Tuning an antibody Fv against a GST N-terminal domain

The surface this antibody covers is made of one face of a helix, the glycine-rich loop that follows it, and an adjoining patch built from other loops. It belongs to a GST N-terminal domain-containing protein from Myxococcota. Every structure here is computed, and every verdict on binding comes from a predicted interface score, with nothing measured.

Target sequence: MIIYGASWCGPCHQAAAYLKQRGVPFIEKDIEQDGGAAREMQAKLATAGMRGGSIPVLDVRGKVLVGFDERAVDRALGQAL

Starting antibody: VH: QVQLVQSGAEVKKPGSSVKVSCKASGGSLYDDFVSWVRQAPGQGLEWMGWIYVETGTTNYAQKFQGRVIITADESSNTAYMELNSLKSEDTAVYYCAKQAFRLNFPGYKDNDSDIAIWGQGTMVTVSS VL: DIVLTQTPLSLPVSLGDQASISCRSSQSVVDSSGITQLHWYLQKPGQSPKLLIYKVSNRASGVPDRFSGSGSGTDFTLKISRVEAEDLGVYFCSQDLSDSPITFGAGTKLELK

Folding the sequences together gives this model.
Amino acid sequence: MIIYGASWCGPCHQAAAYLKQRGVPFIEKDIEQDGGAAREMQAKLATAGMRGGSIPVLDVRGKVLVGFDERAVDRALGQAL
Amino acid sequence: QVQLVQSGAEVKKPGSSVKVSCKASGGSLYDDFVSWVRQAPGQGLEWMGWIYVETGTTNYAQKFQGRVIITADESSNTAYMELNSLKSEDTAVYYCAKQAFRLNFPGYKDNDSDIAIWGQGTMVTVSS
Amino acid sequence: DIVLTQTPLSLPVSLGDQASISCRSSQSVVDSSGITQLHWYLQKPGQSPKLLIYKVSNRASGVPDRFSGSGSGTDFTLKISRVEAEDLGVYFCSQDLSDSPITFGAGTKLELK
Repeated sequence: MIIYGASWCGPCHQAAAYLKQRGVPFIEKDIEQDGGAAREMQAKLATAGMRGGSIPVLDVRGKVLVGFDERAVDRALGQAL
Repeated sequence: QVQLVQSGAEVKKPGSSVKVSCKASGGSLYDDFVSWVRQAPGQGLEWMGWIYVETGTTNYAQKFQGRVIITADESSNTAYMELNSLKSEDTAVYYCAKQAFRLNFPGYKDNDSDIAIWGQGTMVTVSS
Repeated sequence: DIVLTQTPLSLPVSLGDQASISCRSSQSVVDSSGITQLHWYLQKPGQSPKLLIYKVSNRASGVPDRFSGSGSGTDFTLKISRVEAEDLGVYFCSQDLSDSPITFGAGTKLELK
């Protein structure tokens, strides 16, 4: 599981805290400091039919979520992709 | 600045296909979306779909799903739109338009080239 | 799809007049980041559309300051303070929400009386 975000992003930190609480392993990628992470995120958003977006972007076992929503995360964790 | 140059006008018969090219100069399309938009004579603008050139990922307007194929060749910096099963209603000028991926957060650069830059258009006439 | 309704469809003017063009959207064109993705294009006779105003009020590079955009909610306006001959053509509004089909207004033809 991947969280695309930045150090100043409050909702990104909330997503990370939620996953830690749930015991779900994840990687955080900073899209401001890592151009490769930014391109990776953009490619995933394009695959989801989007020409743009905002952080956080979560990759939950191949399912791309824009913004942090606990219910959406729980549904995606229950689905294998 | 990026410029988009399209292939020349075409005359086609109903039931045939057309493939229009859109070559960029003055910059790479690699990190960009290329949209195709058409305009029938005396009519407004109609978006057909886009391609994200880096990955080849496409998204088509439902009206054209199954008839349109949008592709890109990164090495030649060129995008293509193929429209199949042509009808007289497909007579139009076909435009390519480039736009950058929009990320909305502090410190990300945003400018007018991120919205759209248009090619000169390609007239496609479908007649029997 | 988001419908954009432009008024008037034809706007006859004399050179030096002020011109005002309206665009109304059928629903919000504000993206998830709070940015309004409403843009204006000018299509001169025999030419492709060219970006004029982006994100409601920002002039594209090289666009004179006699052009201004404004609006909020679903109601948007393009103004030309003093019309010049090079301003004649068809003006389109467009919405470009990143997760939706791109749509355009029907256009407003700015033409001499």

Numbering is sequential along each chain. At the start, heavy-chain CDR-H1 and CDR-H2 lie against the helix around target Gln42 and Ala46. CDR-H3 follows the loop at target Arg51 to Gly53 and reaches target Trp8, while light-chain CDR-L3 gathers around Arg51. Each variant is compared with the parent, the best design so far.

Heavy-chain F101Y with light-chain S100M is inferior to the parent by the score. In CDR-H3, Phe101 rests against target Gln42, Leu45, Arg51 and Gly52, and in CDR-L3 the backbone of Ser100 hydrogen-bonds to Arg51. The added hydroxyl or the longer methionine may crowd this site, but the variant cannot be placed on the target reliably, so its contacts offer no explanation.

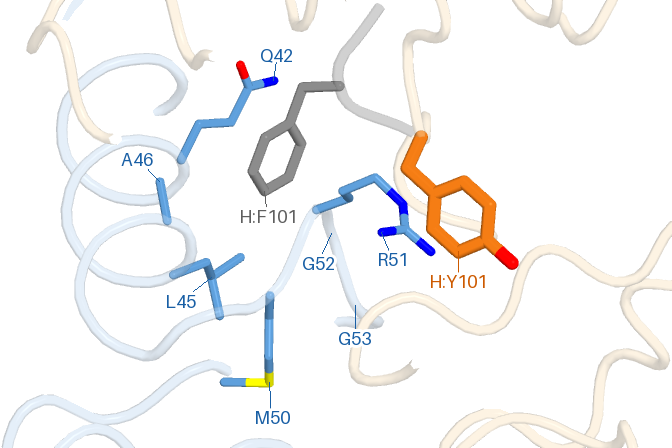
Heavy-chain F101Y near target Gln42, Leu45, Arg51 and Gly52, with the old side chain in gray, the new one in orange and target residues in blue. Here and below, any dashes link polar atoms that lie close in one sampled model; some don't hold up in repeat predictions, and the text doesn't count them.

Heavy-chain E54A with A100P is superior by the score. Glu54 in CDR-H2 only grazes target Arg39, and Ala100 in CDR-H3 only grazes target Arg51. Neither replacement keeps a steady contact, but heavy-chain Asp31 gains a salt bridge to Arg39. That pairing may help, as may a proline stiffening CDR-H3. Both swaps pass into the new parent.

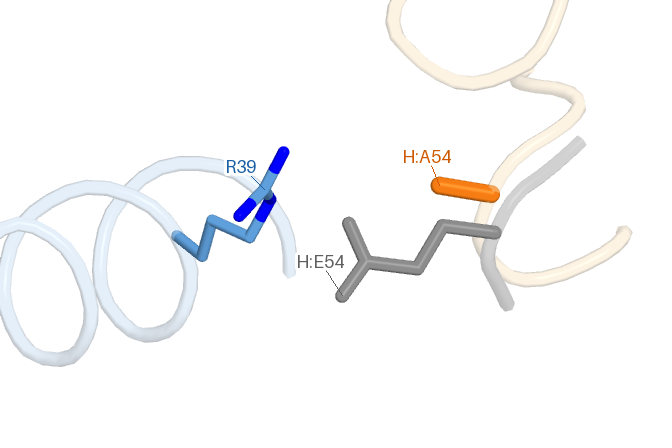
Heavy-chain E54A beside target Arg39.

Pairing heavy-chain F101Y with P106M gives a variant that is inferior by the score. Tyr101 holds none of the phenylalanine's contacts, and Met106 gives up the proline's light touch on target Trp8. Heavy-chain Tyr52 loses its hydrogen bond to target Gln42, and heavy-chain Arg102 loses its backbone bonds to target Arg51 and Gly53. With two setbacks involving F101Y, the likely reading is that this snug, largely nonpolar site has no room for a hydroxyl.

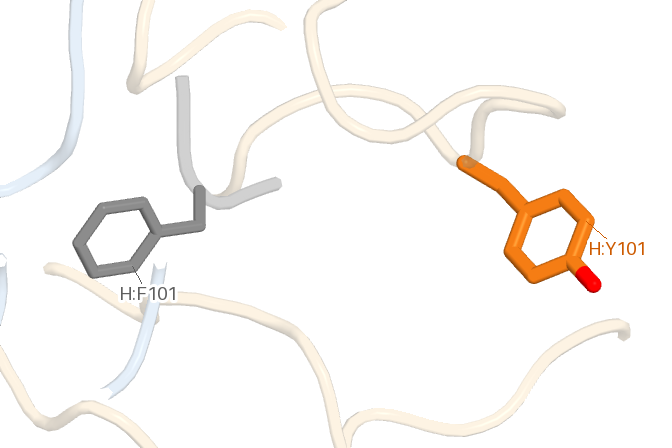
Heavy-chain F101Y, with the old binder laid onto the new pose and no target residue close enough to draw.

With heavy-chain R102E and L103P, the design is inferior by the score. Glu102 keeps the backbone hydrogen bond to target Arg51 but drops the one to Gly53. Leu103 lies against target Met41, whereas Pro103 merely brushes Gly53. Proline probably both removes a hydrophobic contact and bends a stretch of CDR-H3 that pairs with the target backbone, though the charge reversal could also contribute.

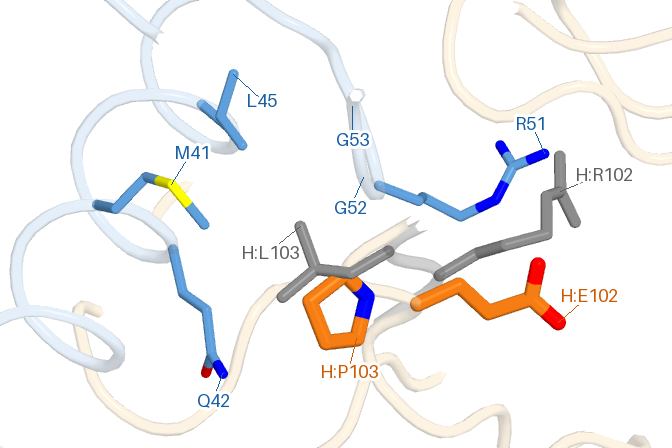
Heavy-chain R102E and L103P near target Met41, Arg51 and Gly53.

Heavy-chain D112E and S113D together prove superior by the score. Neither CDR-H3 position has a steady target contact before or after, so the contacts do not explain the gain. A change in loop shape or the extra negative charge could be responsible. Both swaps are carried forward.

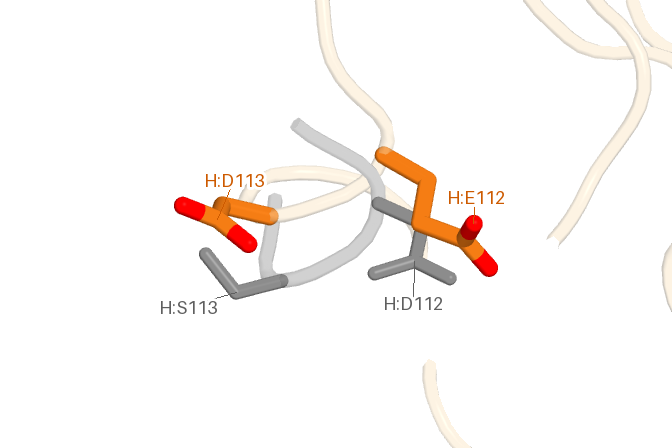
Heavy-chain D112E and S113D, with no target residue close enough to draw.

Heavy-chain K109P with light-chain S33A leaves the score about level. Position 109 in CDR-H3 makes no steady contact as lysine or proline. In CDR-L1, alanine lacks the hydroxyl of Ser33, and the hydrogen bond to target Ser54 disappears. That bond looks dispensable, unless the proline offsets its loss. The parent stays.

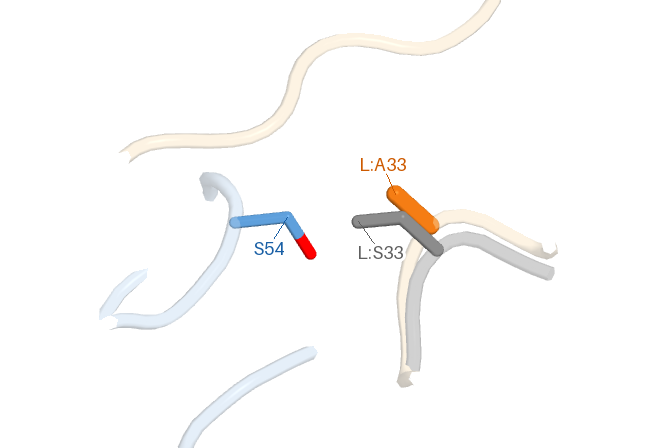
Light-chain S33A beside target Ser54.

The variant with heavy-chain F33E and Q99E is far inferior by the score. Phe33 in CDR-H1 lies against target Ala46 and Arg51. Glu33 still touches Arg51 and forms hydrogen bonds to target Gln42 and Gly52, but leaves Ala46. In CDR-H3, Glu99 loses the glutamine's faint contact with Arg51. The bonds from heavy-chain Tyr52 to Gln42 and from the heavy-chain Arg102 backbone also vanish. New polar contacts seem a poor trade for an aromatic ring here, perhaps because burying acids means stripping away their water.

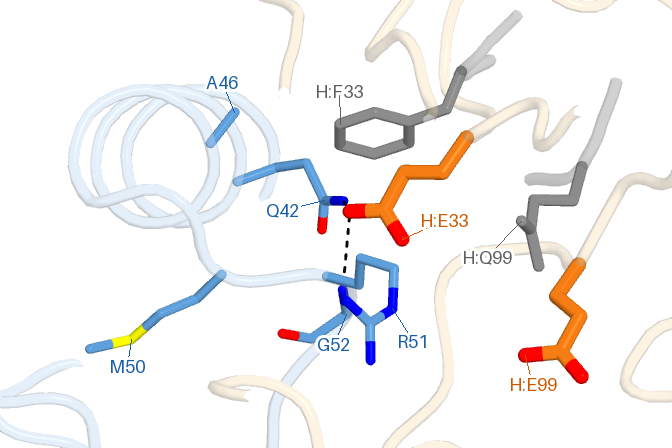
Heavy-chain F33E and Q99E near target Gln42, Ala46, Arg51 and Gly52.

Next come heavy-chain N104H and light-chain S100L, which are inferior by the score. Both positions keep their backbone hydrogen bonds, to target Gly53 and Arg51 respectively, and His104 adds contact with target Ser54. However, heavy-chain Phe105 loses target Ile31 and Ile55, and heavy-chain Arg102 ends up near the like charge of Arg51. The bulkier side chains may push CDR-H3 out of its fit.

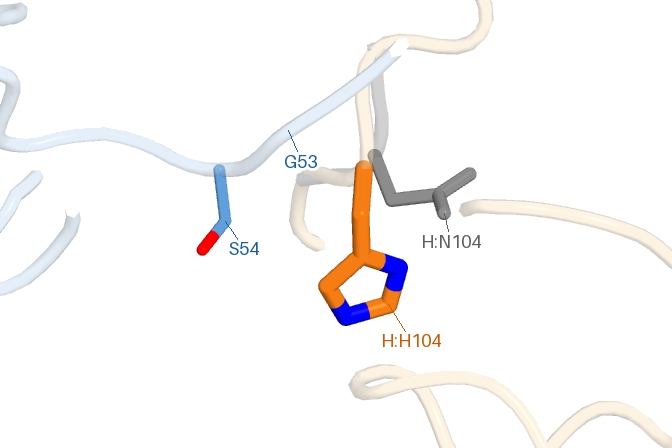
Heavy-chain N104H beside target Gly53 and Ser54.

Heavy-chain D32N plus light-chain S33D scores about the same as the parent. The CDR-H1 position has no steady contact either way, and light-chain Asp33 only skims target Ser54 where serine made a hydrogen bond. Light-chain Asp96 trades a backbone bond to target Arg51 for a salt bridge, while heavy-chain Thr57 slips off target Ala46. These shifts may be minor or may cancel.

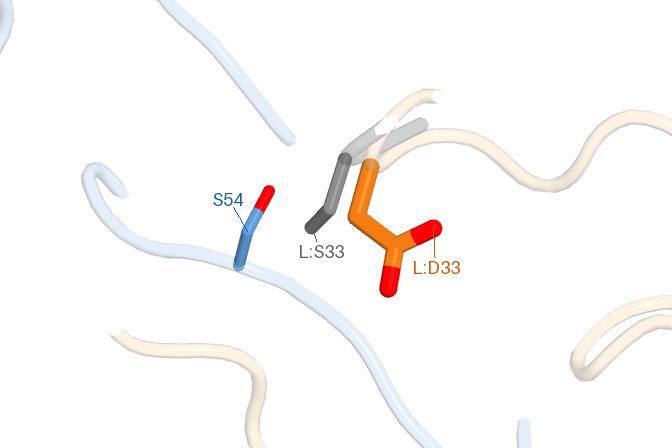
Light-chain S33D beside target Ser54.

For heavy-chain T57V with light-chain S98N, the score is essentially unchanged. Thr57 in CDR-H2 sits against target Ala46, and the similarly sized valine lightly touches Ala46 and Thr47. In CDR-L3, Asn98 reproduces the serine's backbone bond to target Arg51 and its packing against Arg51 and Gly52. A bond made by the main chain can survive a change of side chain.

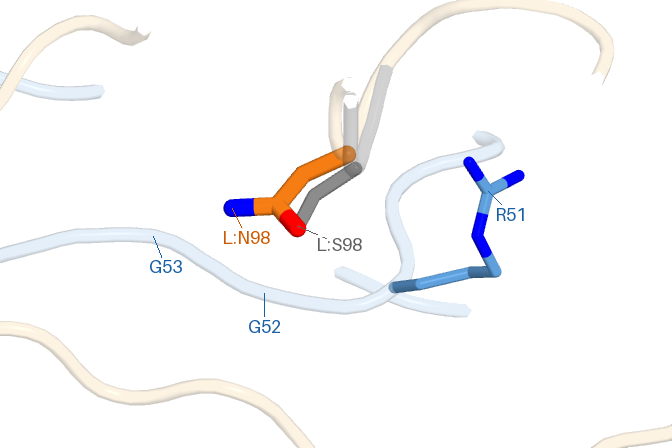
Light-chain S98N near target Arg51, Gly52 and Gly53.

Heavy-chain F105M and P106A come out on a par with the parent. Phe105 covers target Trp8, Ile31 and Ile55, while Met105 keeps Trp8 and exchanges the isoleucines for Glu32. Ala106 touches Trp8 more lightly than proline does. This patch appears to accept a flexible hydrophobic side chain in place of a ring.

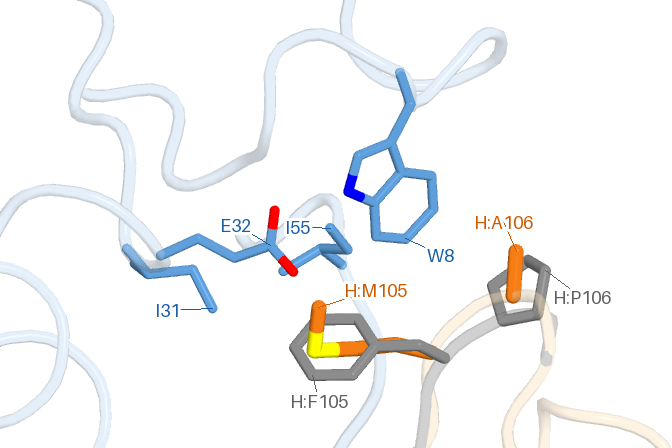
Heavy-chain F105M and P106A near target Trp8, Ile31, Glu32 and Ile55.

Light-chain S33H with I102D is neither superior nor inferior by the score. His33 leans on target Ser54 in place of the hydrogen bond. In CDR-L3, Ile102 lies along target Arg51, and Asp102 forms a salt bridge with it instead. Heavy-chain Gln99 gains a bond to Arg51 as light-chain Asp96 loses one. The charge pair brings no net gain, possibly because it displaces contacts of similar value.

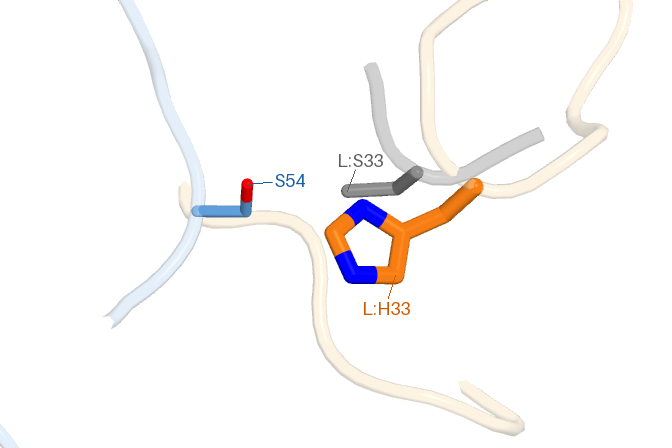
Light-chain S33H beside target Ser54.

Swapping in heavy-chain W50V and T57E makes the design inferior by the score. In CDR-H2, the broad ring of Trp50 spans target Ala46, Gly49 and Arg51, whereas valine reaches only Arg51. Glu57 shifts from Ala46 to target Thr47, and light-chain Asp96 loses its backbone bond to Arg51. Both swaps uncover Ala46, which plausibly accounts for the decline.

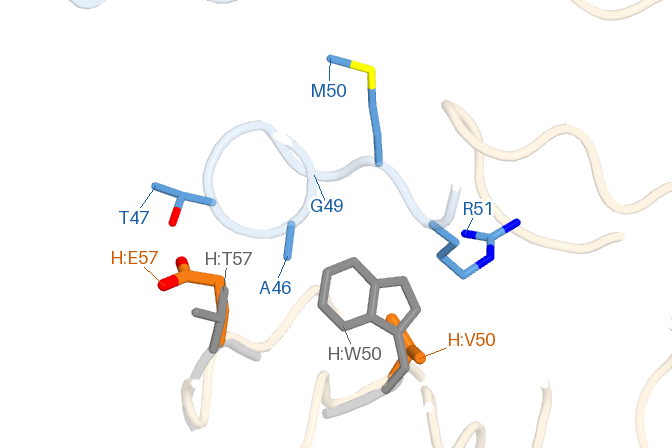
Heavy-chain W50V and T57E near target Ala46, Thr47, Gly49 and Arg51.

Heavy-chain P106V with light-chain S32G roughly ties with the parent. Val106 gives up the contact with target Trp8. In CDR-L1, Ser32 only grazes target Ser54 and Val66, and glycine retains just the touch on Ser54. Neither lost contact seems to carry much weight.

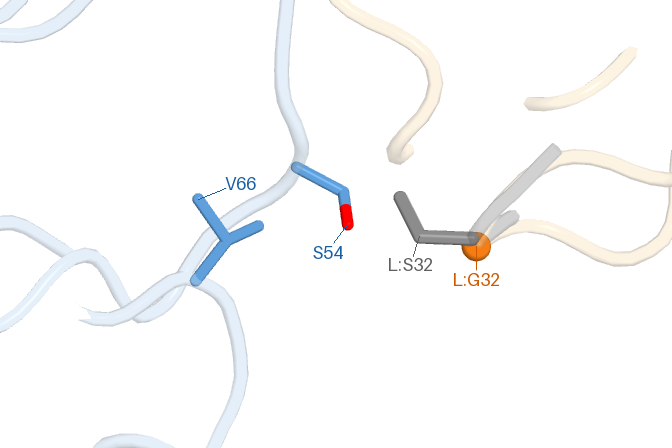
Light-chain S32G near target Ser54 and Val66.

By the score, heavy-chain F33S with L103E is far inferior. Ser33 loses target Ala46 and scarcely reaches Arg51. Glu103 still lies against target Met41 and adds a hydrogen bond to Gln42, but it puts a charge beside a nonpolar side chain. Both large drops so far involve removing Phe33, which suggests that its ring matters, although a second swap accompanies each.

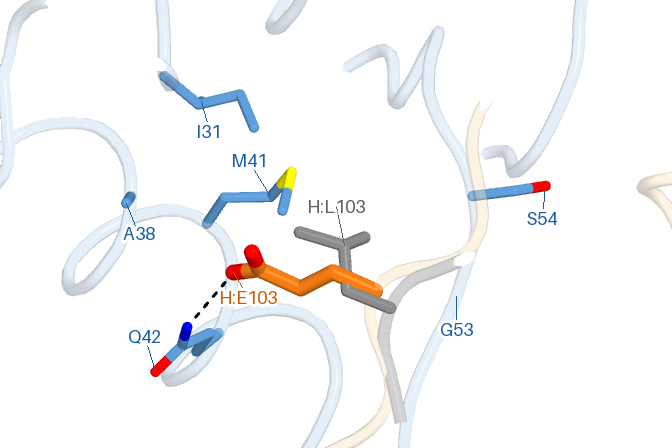
Heavy-chain L103E near target Met41 and Gln42.

Heavy-chain Y52A combined with light-chain S32K is inferior by the score. Tyr52 in CDR-H2 hydrogen-bonds to target Gln42 and packs against Gln42 and Ala46, while alanine keeps only a slight touch on Ala46. Lys32 reaches target Val66, lying against it and bonding to its backbone. That gain at the rim apparently cannot replace the tyrosine's hold on the helix.

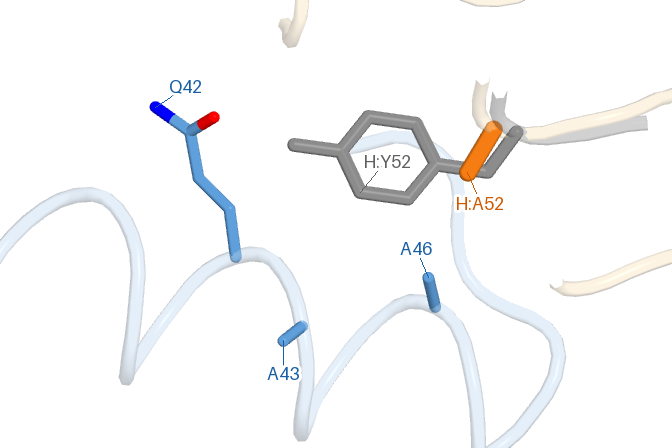
Heavy-chain Y52A near target Gln42, Ala43 and Ala46.

Heavy-chain K109P with N111D is superior by the score. Neither CDR-H3 position contacts the target steadily, before or after. Elsewhere, heavy-chain Leu103 gains target Gly53 and Ser54, and heavy-chain Phe105 gains target Ala6. The hydrogen bonds from heavy-chain Asn104 to Gly53 and from light-chain Ser33 to Ser54 are lost. The loop may settle into closer packing. K109P brings no gain alongside light-chain S33A, so N111D or the combination may matter. Both swaps are kept.

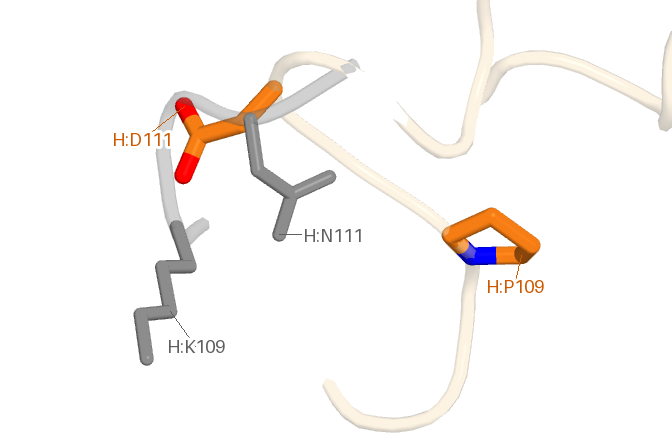
Heavy-chain K109P and N111D, with the old binder laid onto the new pose and no target residue close enough to draw.

This variant is the best overall. It carries heavy-chain E54A, A100P, K109P, N111D, D112E and S113D, with the light chain unchanged. Its modelled interface is confident, and it is far superior to the start by the predicted score.

Final antibody: VH: QVQLVQSGAEVKKPGSSVKVSCKASGGSLYDDFVSWVRQAPGQGLEWMGWIYVATGTTNYAQKFQGRVIITADESSNTAYMELNSLKSEDTAVYYCAKQPFRLNFPGYPDDEDDIAIWGQGTMVTVSS VL: DIVLTQTPLSLPVSLGDQASISCRSSQSVVDSSGITQLHWYLQKPGQSPKLLIYKVSNRASGVPDRFSGSGSGTDFTLKISRVEAEDLGVYFCSQDLSDSPITFGAGTKLELK

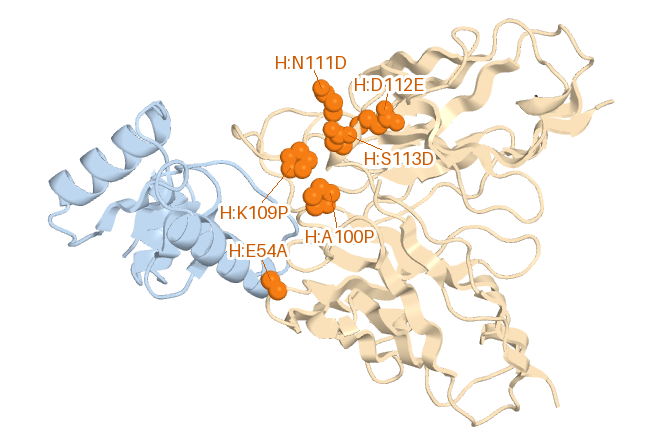
The whole final complex, with the target in pale blue, the binder in pale orange and side chains that differ from the start as orange spheres.

The predictions favor a binder that covers the target's helix and the loop after it with aromatic rings. Heavy-chain Phe33 and Trp50 span target Ala46 and Arg51, Tyr52 adds a hydrogen bond to target Gln42, and Phe101 fills the site by target Leu45 and Gly52. Heavy-chain 103 seems to suit leucine against target Met41, and 105 a sizeable hydrophobic side chain against target Trp8. Target Arg51 is also held by backbone bonds from heavy-chain Arg102 and light-chain residues 96, 97, 98 and 100, with a small residue apparently preferred at light-chain 100.

The predictions argue against shrinking the aromatics on the helix, adding a hydroxyl at heavy-chain 101, or putting acids or proline in place of central hydrophobic contacts. Light-chain 33 is tolerant, and extra polar bonds do not by themselves improve predicted binding. Since the swaps come in pairs, these assignments remain inferences. The favored changes all leave the aromatic core intact and fall at positions that end up without steady target contact, chiefly prolines and acidic residues in CDR-H3 that may shape how the loop meets the target.